# Designing a minibinder against a Comamonadaceae phosphohydrolase

The target is a phosphohydrolase from Comamonadaceae.

Target sequence: MNAPGNRSPLADSDWRYLEKIPLEELSRQDWLMLEQQRALYLARHQADQALRLLSASENDPCFGYQVNNYRHCLQSATMVLRDGLSDEDVVVALLHDVGFIACPLLHGDFAASLLGAYVSDRNHWMLRHHATFQNLHSPNMPGVDQHGRERWRGNPYFDWTAEFVARYDQAAADPAYPCEPIETFVPMVRAIFSRPPVDRRSIKQEIP

Starting binder sequence: GKTEAELKNDHRFDAERARRMIRSKITDPDRLAEVDRKFAELIALIDAPGPLDVDAFRAVHRELWAIFD

Predicted complex (target, then binder):
Amino acid sequence: MNAPGNRSPLADSDWRYLEKIPLEELSRQDWLMLEQQRALYLARHQADQALRLLSASENDPCFGYQVNNYRHCLQSATMVLRDGLSDEDVVVALLHDVGFIACPLLHGDFAASLLGAYVSDRNHWMLRHHATFQNLHSPNMPGVDQHGRERWRGNPYFDWTAEFVARYDQAAADPAYPCEPIETFVPMVRAIFSRPPVDRRSIKQEIP
Amino acid sequence: GKTEAELKNDHRFDAERARRMIRSKITDPDRLAEVDRKFAELIALIDAPGPLDVDAFRAVHRELWAIFD
């Protein structure tokens, strides 16, 4: 039925497969082929994988909060949507905390890495730093620098990050809030991941 | 889709939430009064006969949040 290395029903019938195993033996053309074949897969499936990261939390416990992370993220996205901000702003709000379980010590970096090639510099920066800015609203949390955001005062994205956290994040935990269902956001997420990626690695050596 | 009444109720929730959150962080009486004036403008837009003017609501809602700064 399939070539030995491929049993996925999601594989493209036109895909080619390496004859070599060690990465050091791959030619430049081998790498271009691999990159192109994965890029076609990403164009079809990447948005849905991002949405599955969020949907994985749908039935999570609240851990003591009044809402779980799924509901928190939908609430953030719904508030941004109702304020008439851009579709990009809605998608970053929807996905800003998808690392809550998967990457709990660096959840801002997780979201920034997931979305960063497809969003503006403004939103890439906001995602990466939003946890530090959230600390302002947690004066009684042990072990955090409440004013750690102040090292960034003067940065062009400071005000947006402060606004996002204050208005759309730190109090997005109201069980009575009338959230939109995730289906409202699916086309927006697909549109964001359909954008040509910005290569955030242009100043560093790339890793295959 | 949402009815007009449901849309207005959602926006009333947003206005009440904004007022509550912003007032909790301000002690200056003149700024608190400004918050309440902007809140009253939002409620007037919701209570006006006919469909909610969403663009006008959004503009006033942004002004309300700007008082926080």
């Amino acid at each position: 039925m399939n070539a030995p290395g491929n049993r996925s029903p999601l594989a493209d019938s036109d895909w080619r497969y390496l004859e070599k195993i060690p990465l050091e033996e791959l030619s430049r053309q081998d790498w271009l082929m691999l990159e192109q074949q994965r890029a076609l897969y990403l164009a079809r499936h990447q948005a849905d994988q991002a949405l599955r990261l969020l949907s994985a939390s749908e039935n999570d416990p609240c851990f003591g909060y009044q809402v779980n992370n799924y509901r928190h993220c939908l609430q953030s996205a719904t508030m941004v949507l109702r304020d008439g901000l851009s579709d990009e702003d809605v998608v970053v709000a929807l996905l800003h905390d998808v690392g809550f379980i998967a990457c709990p010590l660096l959840h801002g970096d997780f979201a920034a890495s997931l979305l960063g090639a497809y969003v503006s510099d403004r939103n890439h920066w906001m995602l990466r730093h939003h946890a530090t800015f959230q600390n302002l609203h947690s004066p009684n949390m042990p072990g955090v620098d409440q004013h750690g955001r102040e090292r960034w005062r003067g940065n062009p994205y400071f005000d947006w990050t402060a606004e996002f956290v204050a208005r759309y994040d730190q109090a997005a935990a109201d069980p009575a809030y009338p959230c939109e269902p995730i289906e409202t956001f699916v086309p927006m997420v697909r549109a964001i991941f359909s954008r040509p990626p910005v290569d955030r690695r242009s100043i560093k050596q790339e890793i295959p | 889709g949402k009815t007009e009444a449901e849309l207005k109720n959602d926006h009333r929730f947003d206005a009440e939430r904004a007022r509550r959150m912003i007032r909790s962080k301000i002690t200056d009486p003149d700024r608190l009064a400004e918050v309440d004036r902007k809140f009253a403008e939002l409620i007037a837009l919701i209570d006006a006969p006919g469909p909610l003017d969403v663009d006008a609501f959004r503009a006033v809602h942004r002004e309300l949040w700007a008082i926080f700064d």

Every structure described here, and every gain, loss or lack of change, is computed rather than measured.

## Helix 1 and its neighbours

Candidate 1 carries R17L, in the binder's first helix. What happens when leucine replaces arginine?

Result: The modelled interface deteriorates sharply. Binder Arg17 lies against target Met79 and Tyr177 and hydrogen-bonds to the backbone of target Arg167; with leucine, no reliable binding arrangement is predicted. Leucine's side chain cannot make that bond, which may matter in this setting. The starting design is retained.

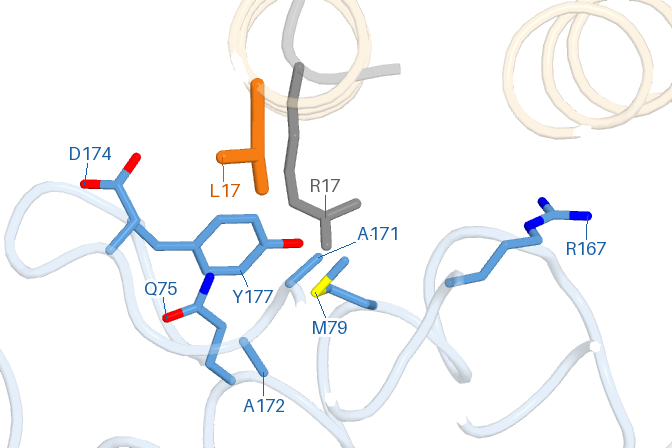
R17L is shown with the old side chain in gray, the new one in orange, and target residues including Met79, Arg167 and Tyr177 in blue. Here and below, any dashes link polar atoms that lie close in one sampled model; the discussion ignores those that don't recur across predictions.

Candidate 2 alters helices 1 and 3 with K25Y/H61A. How does it fare?

Result: There is a large deterioration. Originally, binder Lys25 hydrogen-bonds to target His137, and binder His61 to target Asp83, whereas the variant cannot be placed with confidence. Alanine has no side-chain donor and tyrosine differs from lysine in shape and charge, so either could be responsible. Neither is kept.

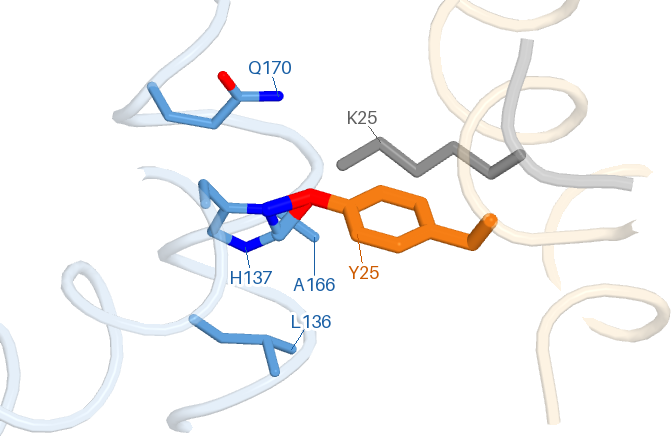
K25Y is shown near target His137, Ala166 and Gln170.

What does D14I/R62Y, again in helices 1 and 3, do for candidate 3?

Result: The modelled interface deteriorates greatly, so the starting design stays. Binder Asp14 forms a salt bridge with target Arg82 and both touches and hydrogen-bonds to target Tyr177, while binder Arg62 only grazes target Asp83. The variant's position is uncertain. Isoleucine's inability to make polar contacts is a plausible cause, though it is not tested alone.

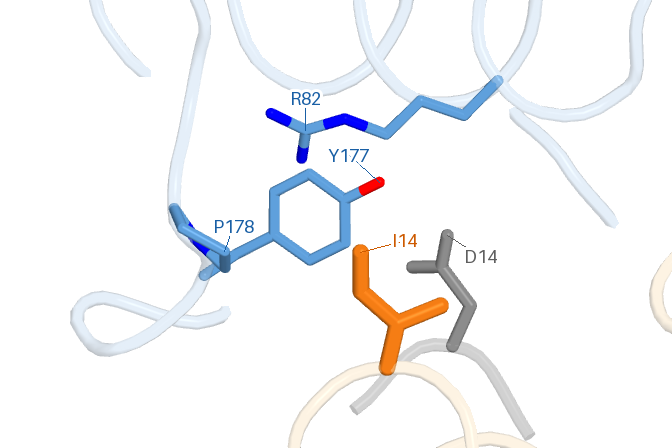
D14I is shown beside target Arg82, Tyr177 and Pro178.

Candidate 4 changes a binder loop and helix 3 with I26L/H61K. What is the effect?

Result: The modelled interface improves, making this the best design so far. Binder residue 26 has no lasting target contact before or after. Where binder His61 hydrogen-bonds to target Asp83, Lys61 rests against it, forms a salt bridge with it and hydrogen-bonds to the backbone of target Arg82. A long, positive side chain seems suited to this acidic spot, but the substitutions cannot be credited separately. Elsewhere, binder His11 meets target Arg82, while binder Asp14 loses its salt bridge to that residue.

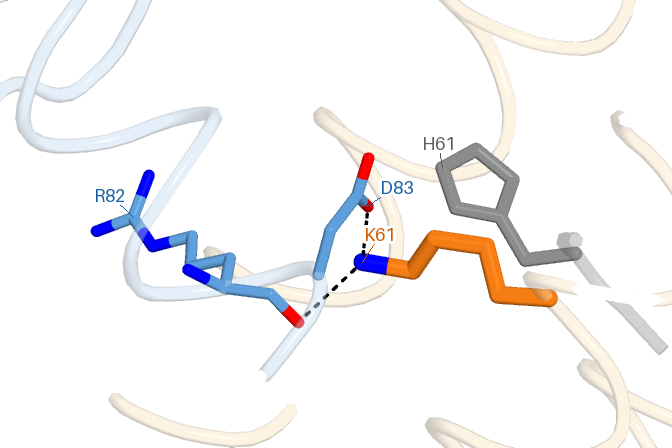
H61K is shown with target Arg82 and Asp83.

Candidate 5 applies R17L to the design carrying I26L/H61K. How does leucine do here?

Result: A steep deterioration follows, and the substitution is dropped. Binder Arg17 sits against target Met79 and Tyr177, and the variant yields no dependable complex. The bond to target Arg167 is already absent in this background, so its loss cannot be the whole explanation for leucine's effect.

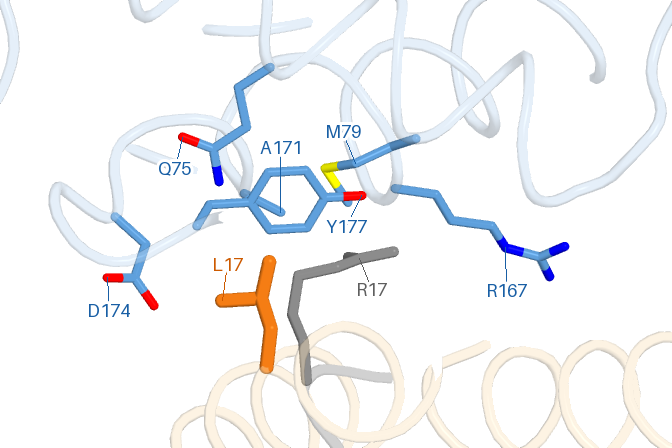
R17L is shown among target Met79, Asp174 and Tyr177.

Candidate 6 puts aromatic rings into helices 1 and 3 through D14F/R62Y. What follows?

Result: The modelled interface deteriorates severely, and the pair is discarded. Binder Asp14, although near the like charge of target Asp83, contacts target Arg82 and hydrogen-bonds to target Tyr177; binder Arg62 hardly reaches the target. No trustworthy arrangement emerges afterwards. Phenylalanine adds bulk and cannot make the bond, but R62Y, shared with candidate 3, is also suspect.

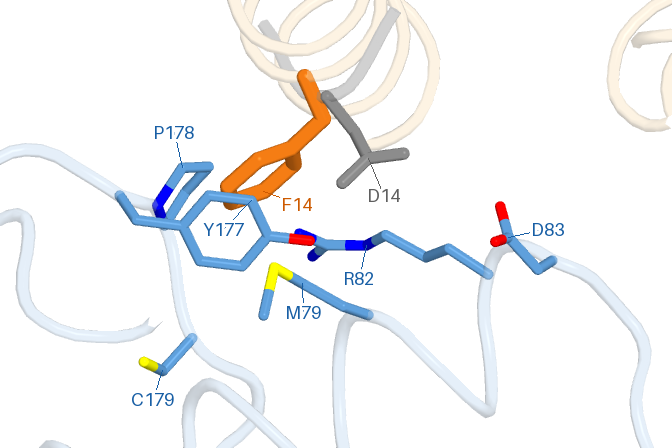
D14F is shown with target Arg82, Asp83 and Tyr177.

How does candidate 7 compare, with R17I/I22V both in helix 1?

Result: It is far worse than the best design so far. Binder Arg17 leans on target Met79 and Tyr177, binder Ile22 makes no persistent target contact, and the variant's placement is unresolved. Isoleucine and valine branch near the backbone and may fit this helix poorly, though their effects are not separated.

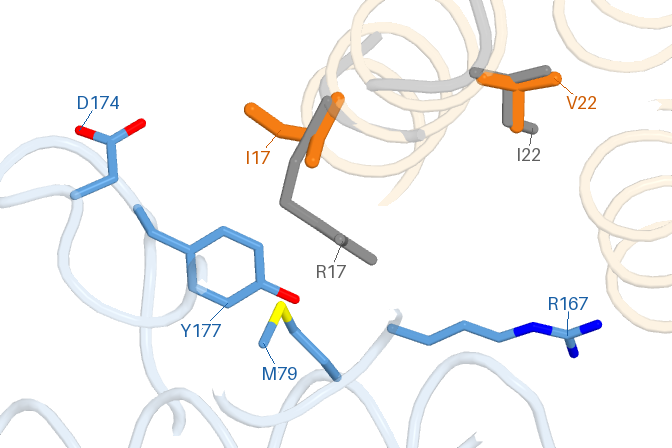
R17I/I22V is shown with target Met79, Arg167, Asp174 and Tyr177.

## Helices 2 and 3 and the N-terminal loop

Candidate 8 shortens a helix 2 side chain by one carbon with I46V. What does that do?

Result: The modelled interface deteriorates drastically, so binder Ile46 stays. It has no consistent contact with the target, yet valine leaves no credible complex. The contacts do not explain this; disturbed packing within the binder is one possibility.

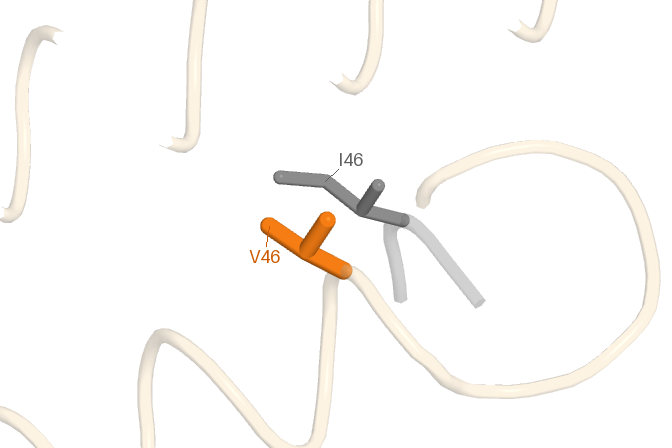
I46V is shown with no target residue close enough to draw.

In candidate 9, K61Y puts tyrosine on helix 3. How does the interface respond?

Result: The deterioration is large, and lysine is retained. Binder Lys61 pairs with target Asp83 and bonds to the backbone of target Arg82, while the tyrosine variant has no well-defined placement. Histidine is workable here in the starting design, so the ring's greater bulk may matter alongside the lost charge.

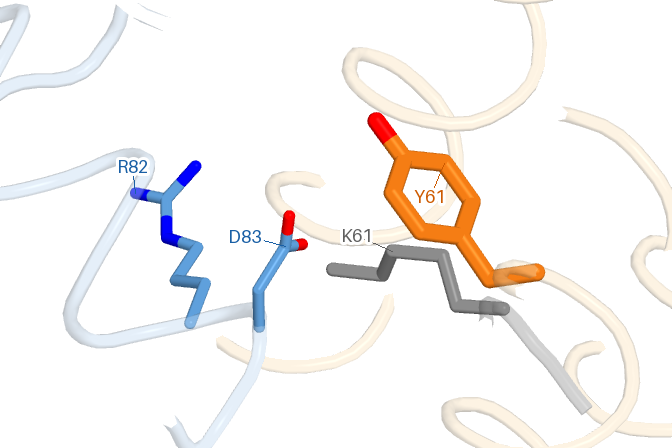
K61Y is shown next to target Arg82 and Asp83.

What comes of K2W/R58H, in the N-terminal loop and helix 3 of candidate 10?

Result: The modelled interface deteriorates heavily, and neither substitution is kept. Binder Lys2 forms a salt bridge with target Glu180. Binder Arg58 bonds to the backbone of target Leu81 and lies along target Asp83 and Gly84. The new contacts cannot be predicted reliably, but tryptophan's lack of charge or histidine's shorter reach could account for the result.

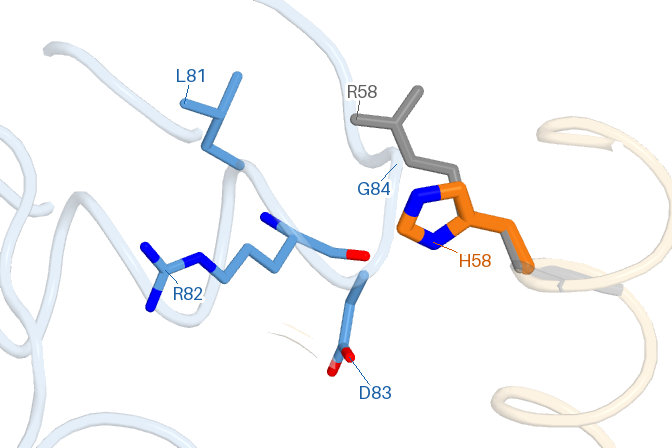
R58H is shown by target Leu81, Arg82, Asp83 and Gly84.

## Helix 1 opposite target Arg82 and Pro178

Candidate 11 exchanges a ring for a charge in helix 1 with F13R. What is the outcome?

Result: A major deterioration leaves the best design so far unchanged. Binder Phe13 covers Ala176, Tyr177 and Pro178 in a target loop; with arginine, no convincing complex appears. This largely nonpolar patch probably suits a ring better than a flexible, charged chain.

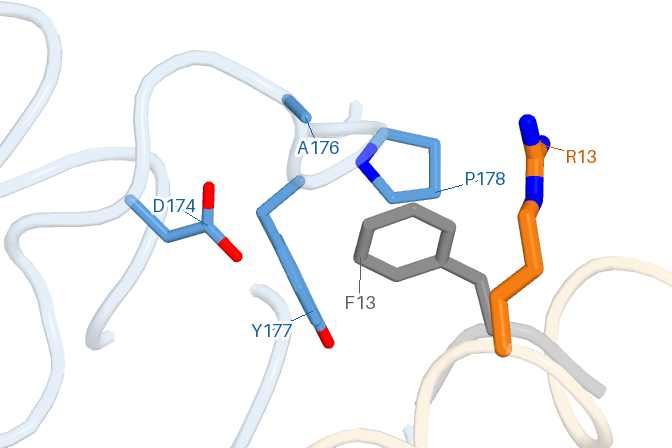
F13R is shown facing target Ala176, Tyr177 and Pro178.

Candidate 12 replaces aromatic residues in helices 1 and 3 through F13I/W65D. How does it do?

Result: The modelled interface deteriorates sharply, and both substitutions are dropped. Besides removing binder Phe13 from the target loop, the pair removes binder Trp65, which hydrogen-bonds to target Asp83 and rests on target Arg167. The variant's position is unclear. Aspartate could repel target Asp83, but isoleucine may contribute too.

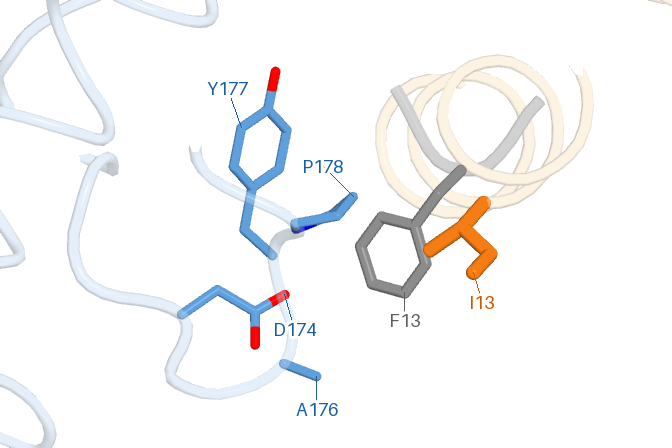
F13I is shown near target Ala176, Tyr177 and Pro178.

What happens in candidate 13, where H11Y enlarges a ring on helix 1?

Result: The modelled interface improves, and H11Y joins I26L/H61K. Like histidine, binder Tyr11 lies against target Arg82, perhaps offering it a broader face. The benefit may also be indirect: binder Arg58 and Arg62 gain hydrogen bonds to the backbones of target Leu85 and Gly84, respectively. Some like-charge encounters disappear, although so does the salt bridge between binder Asp10 and target Arg82.

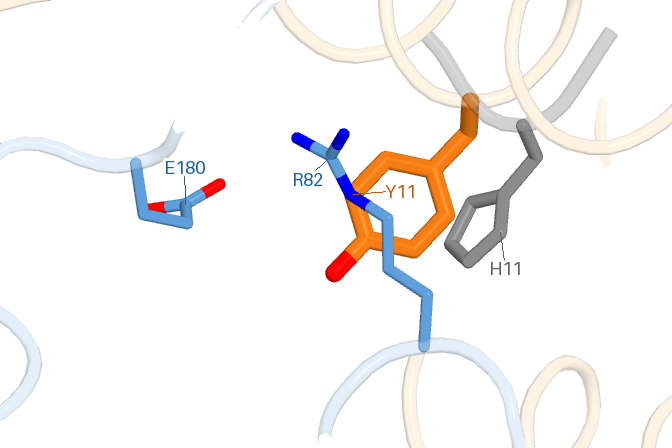
H11Y is shown with target Arg82 and Glu180.

Candidate 14 alters adjacent turns of helix 1 with F13H/R17L. What does the combination do?

Result: It improves the modelled interface and becomes the best design so far. The binder shifts on the target. Binder His13 keeps only target Pro178 from the patch that phenylalanine covers. Binder Arg17 touches target Tyr177 and bonds to the backbone of target Ala171, whereas Leu17 sits against target Asp174 and Tyr177. Binder Asp10 regains its salt bridge to target Arg82, while binder Arg58 loses its bonds to target Leu81 and Leu85.

R17L alone is very harmful in earlier backgrounds, so leucine's value appears to depend on its surroundings. Binder His13, Tyr11 or both may permit a seating that suits it.

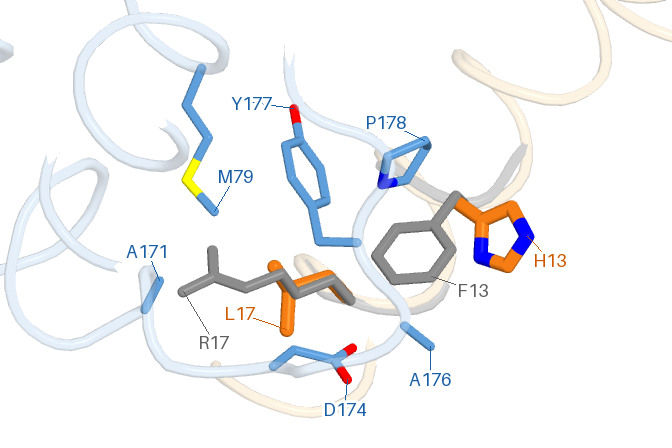
F13H/R17L is shown with target Ala171, Asp174, Tyr177 and Pro178.

Candidate 15 carries D14R/R62N, reversing a charge in helix 1 and removing one in helix 3. How does it compare?

Result: The modelled interface deteriorates greatly, and the pair is rejected. Binder Asp14 touches and hydrogen-bonds to target Tyr177, while binder Arg62 merely brushes target Arg167. The variant cannot be positioned reliably. Arginine at 14 might be repelled by target Arg82, but once again position 62 changes too.

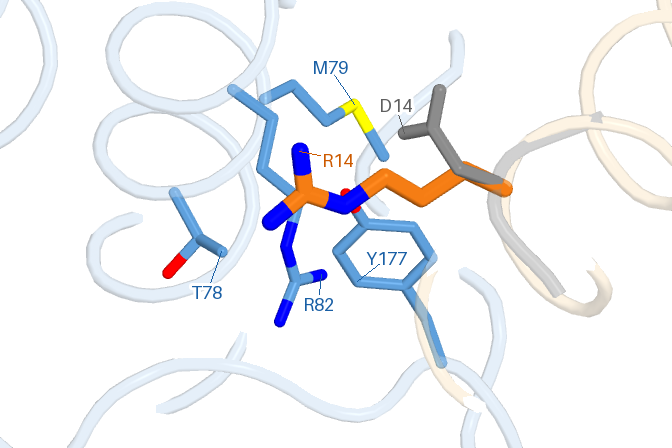
D14R is shown near target Met79, Arg82 and Tyr177.

What is the effect of H13M/K61Q, in helices 1 and 3 of candidate 16?

Result: The deterioration is severe, and neither substitution is carried forward. Binder His13 contacts target Pro178 and binder Lys61 pairs with target Asp83; without them, the predicted complex is doubtful. Glutamine cannot form the salt bridge and methionine has no ring, and either loss could matter.

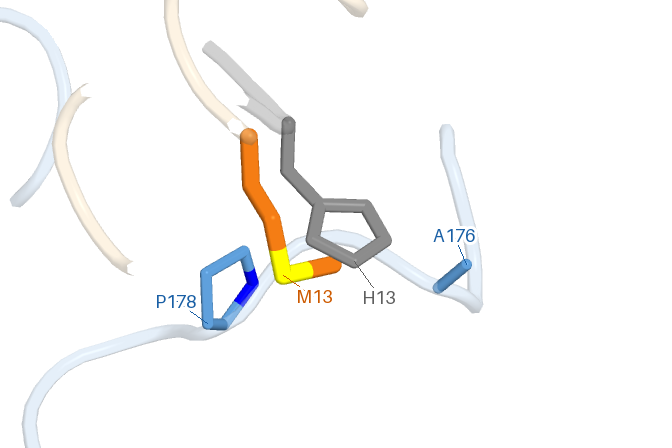
H13M is shown beside target Ala176 and Pro178.

## Around target Gln170, Ala171 and Glu180

Candidate 17 brings K2R/M21K to the N-terminal loop and helix 1. What happens?

Result: The modelled interface deteriorates by a wide margin, so the pair is dropped. Binder Arg2 mirrors lysine, pairing with target Glu180 near the like charge of target Arg82. Binder Met21 lies against target Gln170 and Ala171, but Lys21 keeps only Ala171. Binder Lys25 also loses its bond to target Gln170, and binder Phe68 its contact with target His137. This suggests that a charge at 21 loosens nearby packing, without clearing K2R.

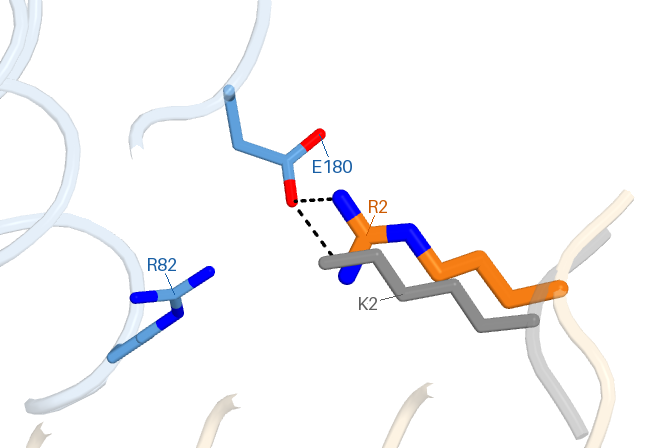
K2R is shown with target Arg82 and Glu180.

How does candidate 18 fare, with Y11F/M21K in helix 1?

Result: The modelled interface deteriorates, and the best design so far stands. Binder Tyr11 rests on target Arg82, which Phe11, lacking the hydroxyl, scarcely reaches. Binder Lys21 again retains target Ala171 but not Gln170. Binder Asp14 gains a salt bridge to target Arg82, while binder Trp65 parts from target Ala166. M21K is common to this setback and the previous one, but is never tested alone.

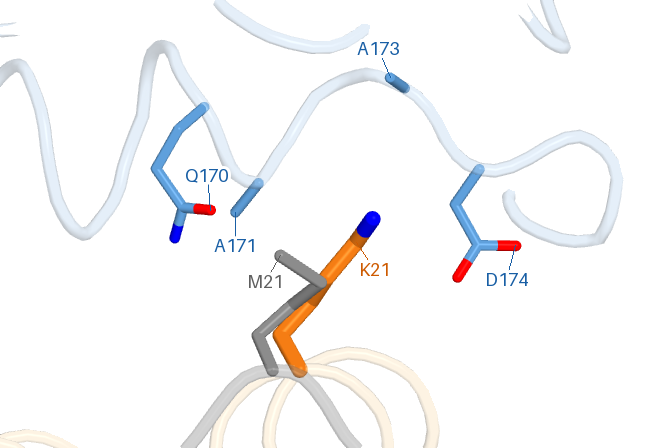
M21K is shown near target Gln170, Ala171 and Asp174.

## The whole interface

The overall best is candidate 14, carrying H11Y/F13H/R17L/I26L/H61K. Its interface is confidently predicted and is a large improvement on the starting model.

Final binder sequence: GKTEAELKNDYRHDAELARRMIRSKLTDPDRLAEVDRKFAELIALIDAPGPLDVDAFRAVKRELWAIFD

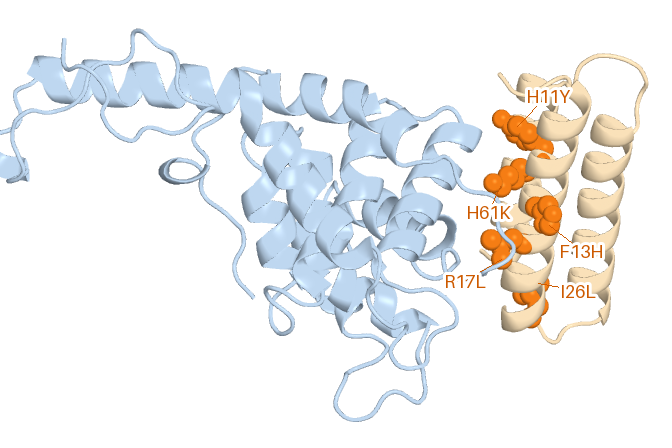
The final complex is shown with the target in pale blue, the binder in pale orange and the side chains that differ from the start as orange spheres.

The predictions favor a binder that meets target Arg82 and Asp83 with complementary side chains: acidic Asp10 and aromatic Tyr11 for the arginine, and long, positive Arg58 and Lys61 for the aspartate and neighbouring backbone. Single substitutions support Tyr11 and Lys61 most directly. Binder Lys2 and Arg20 add salt bridges to target Glu180 and Asp174, respectively.

Along target Tyr177 and Pro178, the models favor a ring at binder position 13 and a small hydrogen-bond acceptor such as Asp14. Binder Leu17 is favored only in the company of His13 and Tyr11; in earlier backgrounds, arginine does far better. Binder Met21, Trp65 and Phe68 supply packing around target Ala171, Arg167 and His137, respectively, with binder Lys25 hydrogen-bonding nearby.

On the binder, the predictions argue against arginine at 13, tyrosine at 61 and valine at 46, even though the last lies away from the target. Less certainly, because the evidence comes from paired substitutions, they also disfavor lysine at 21, aspartate at 65 and replacing Asp14 together with Arg62.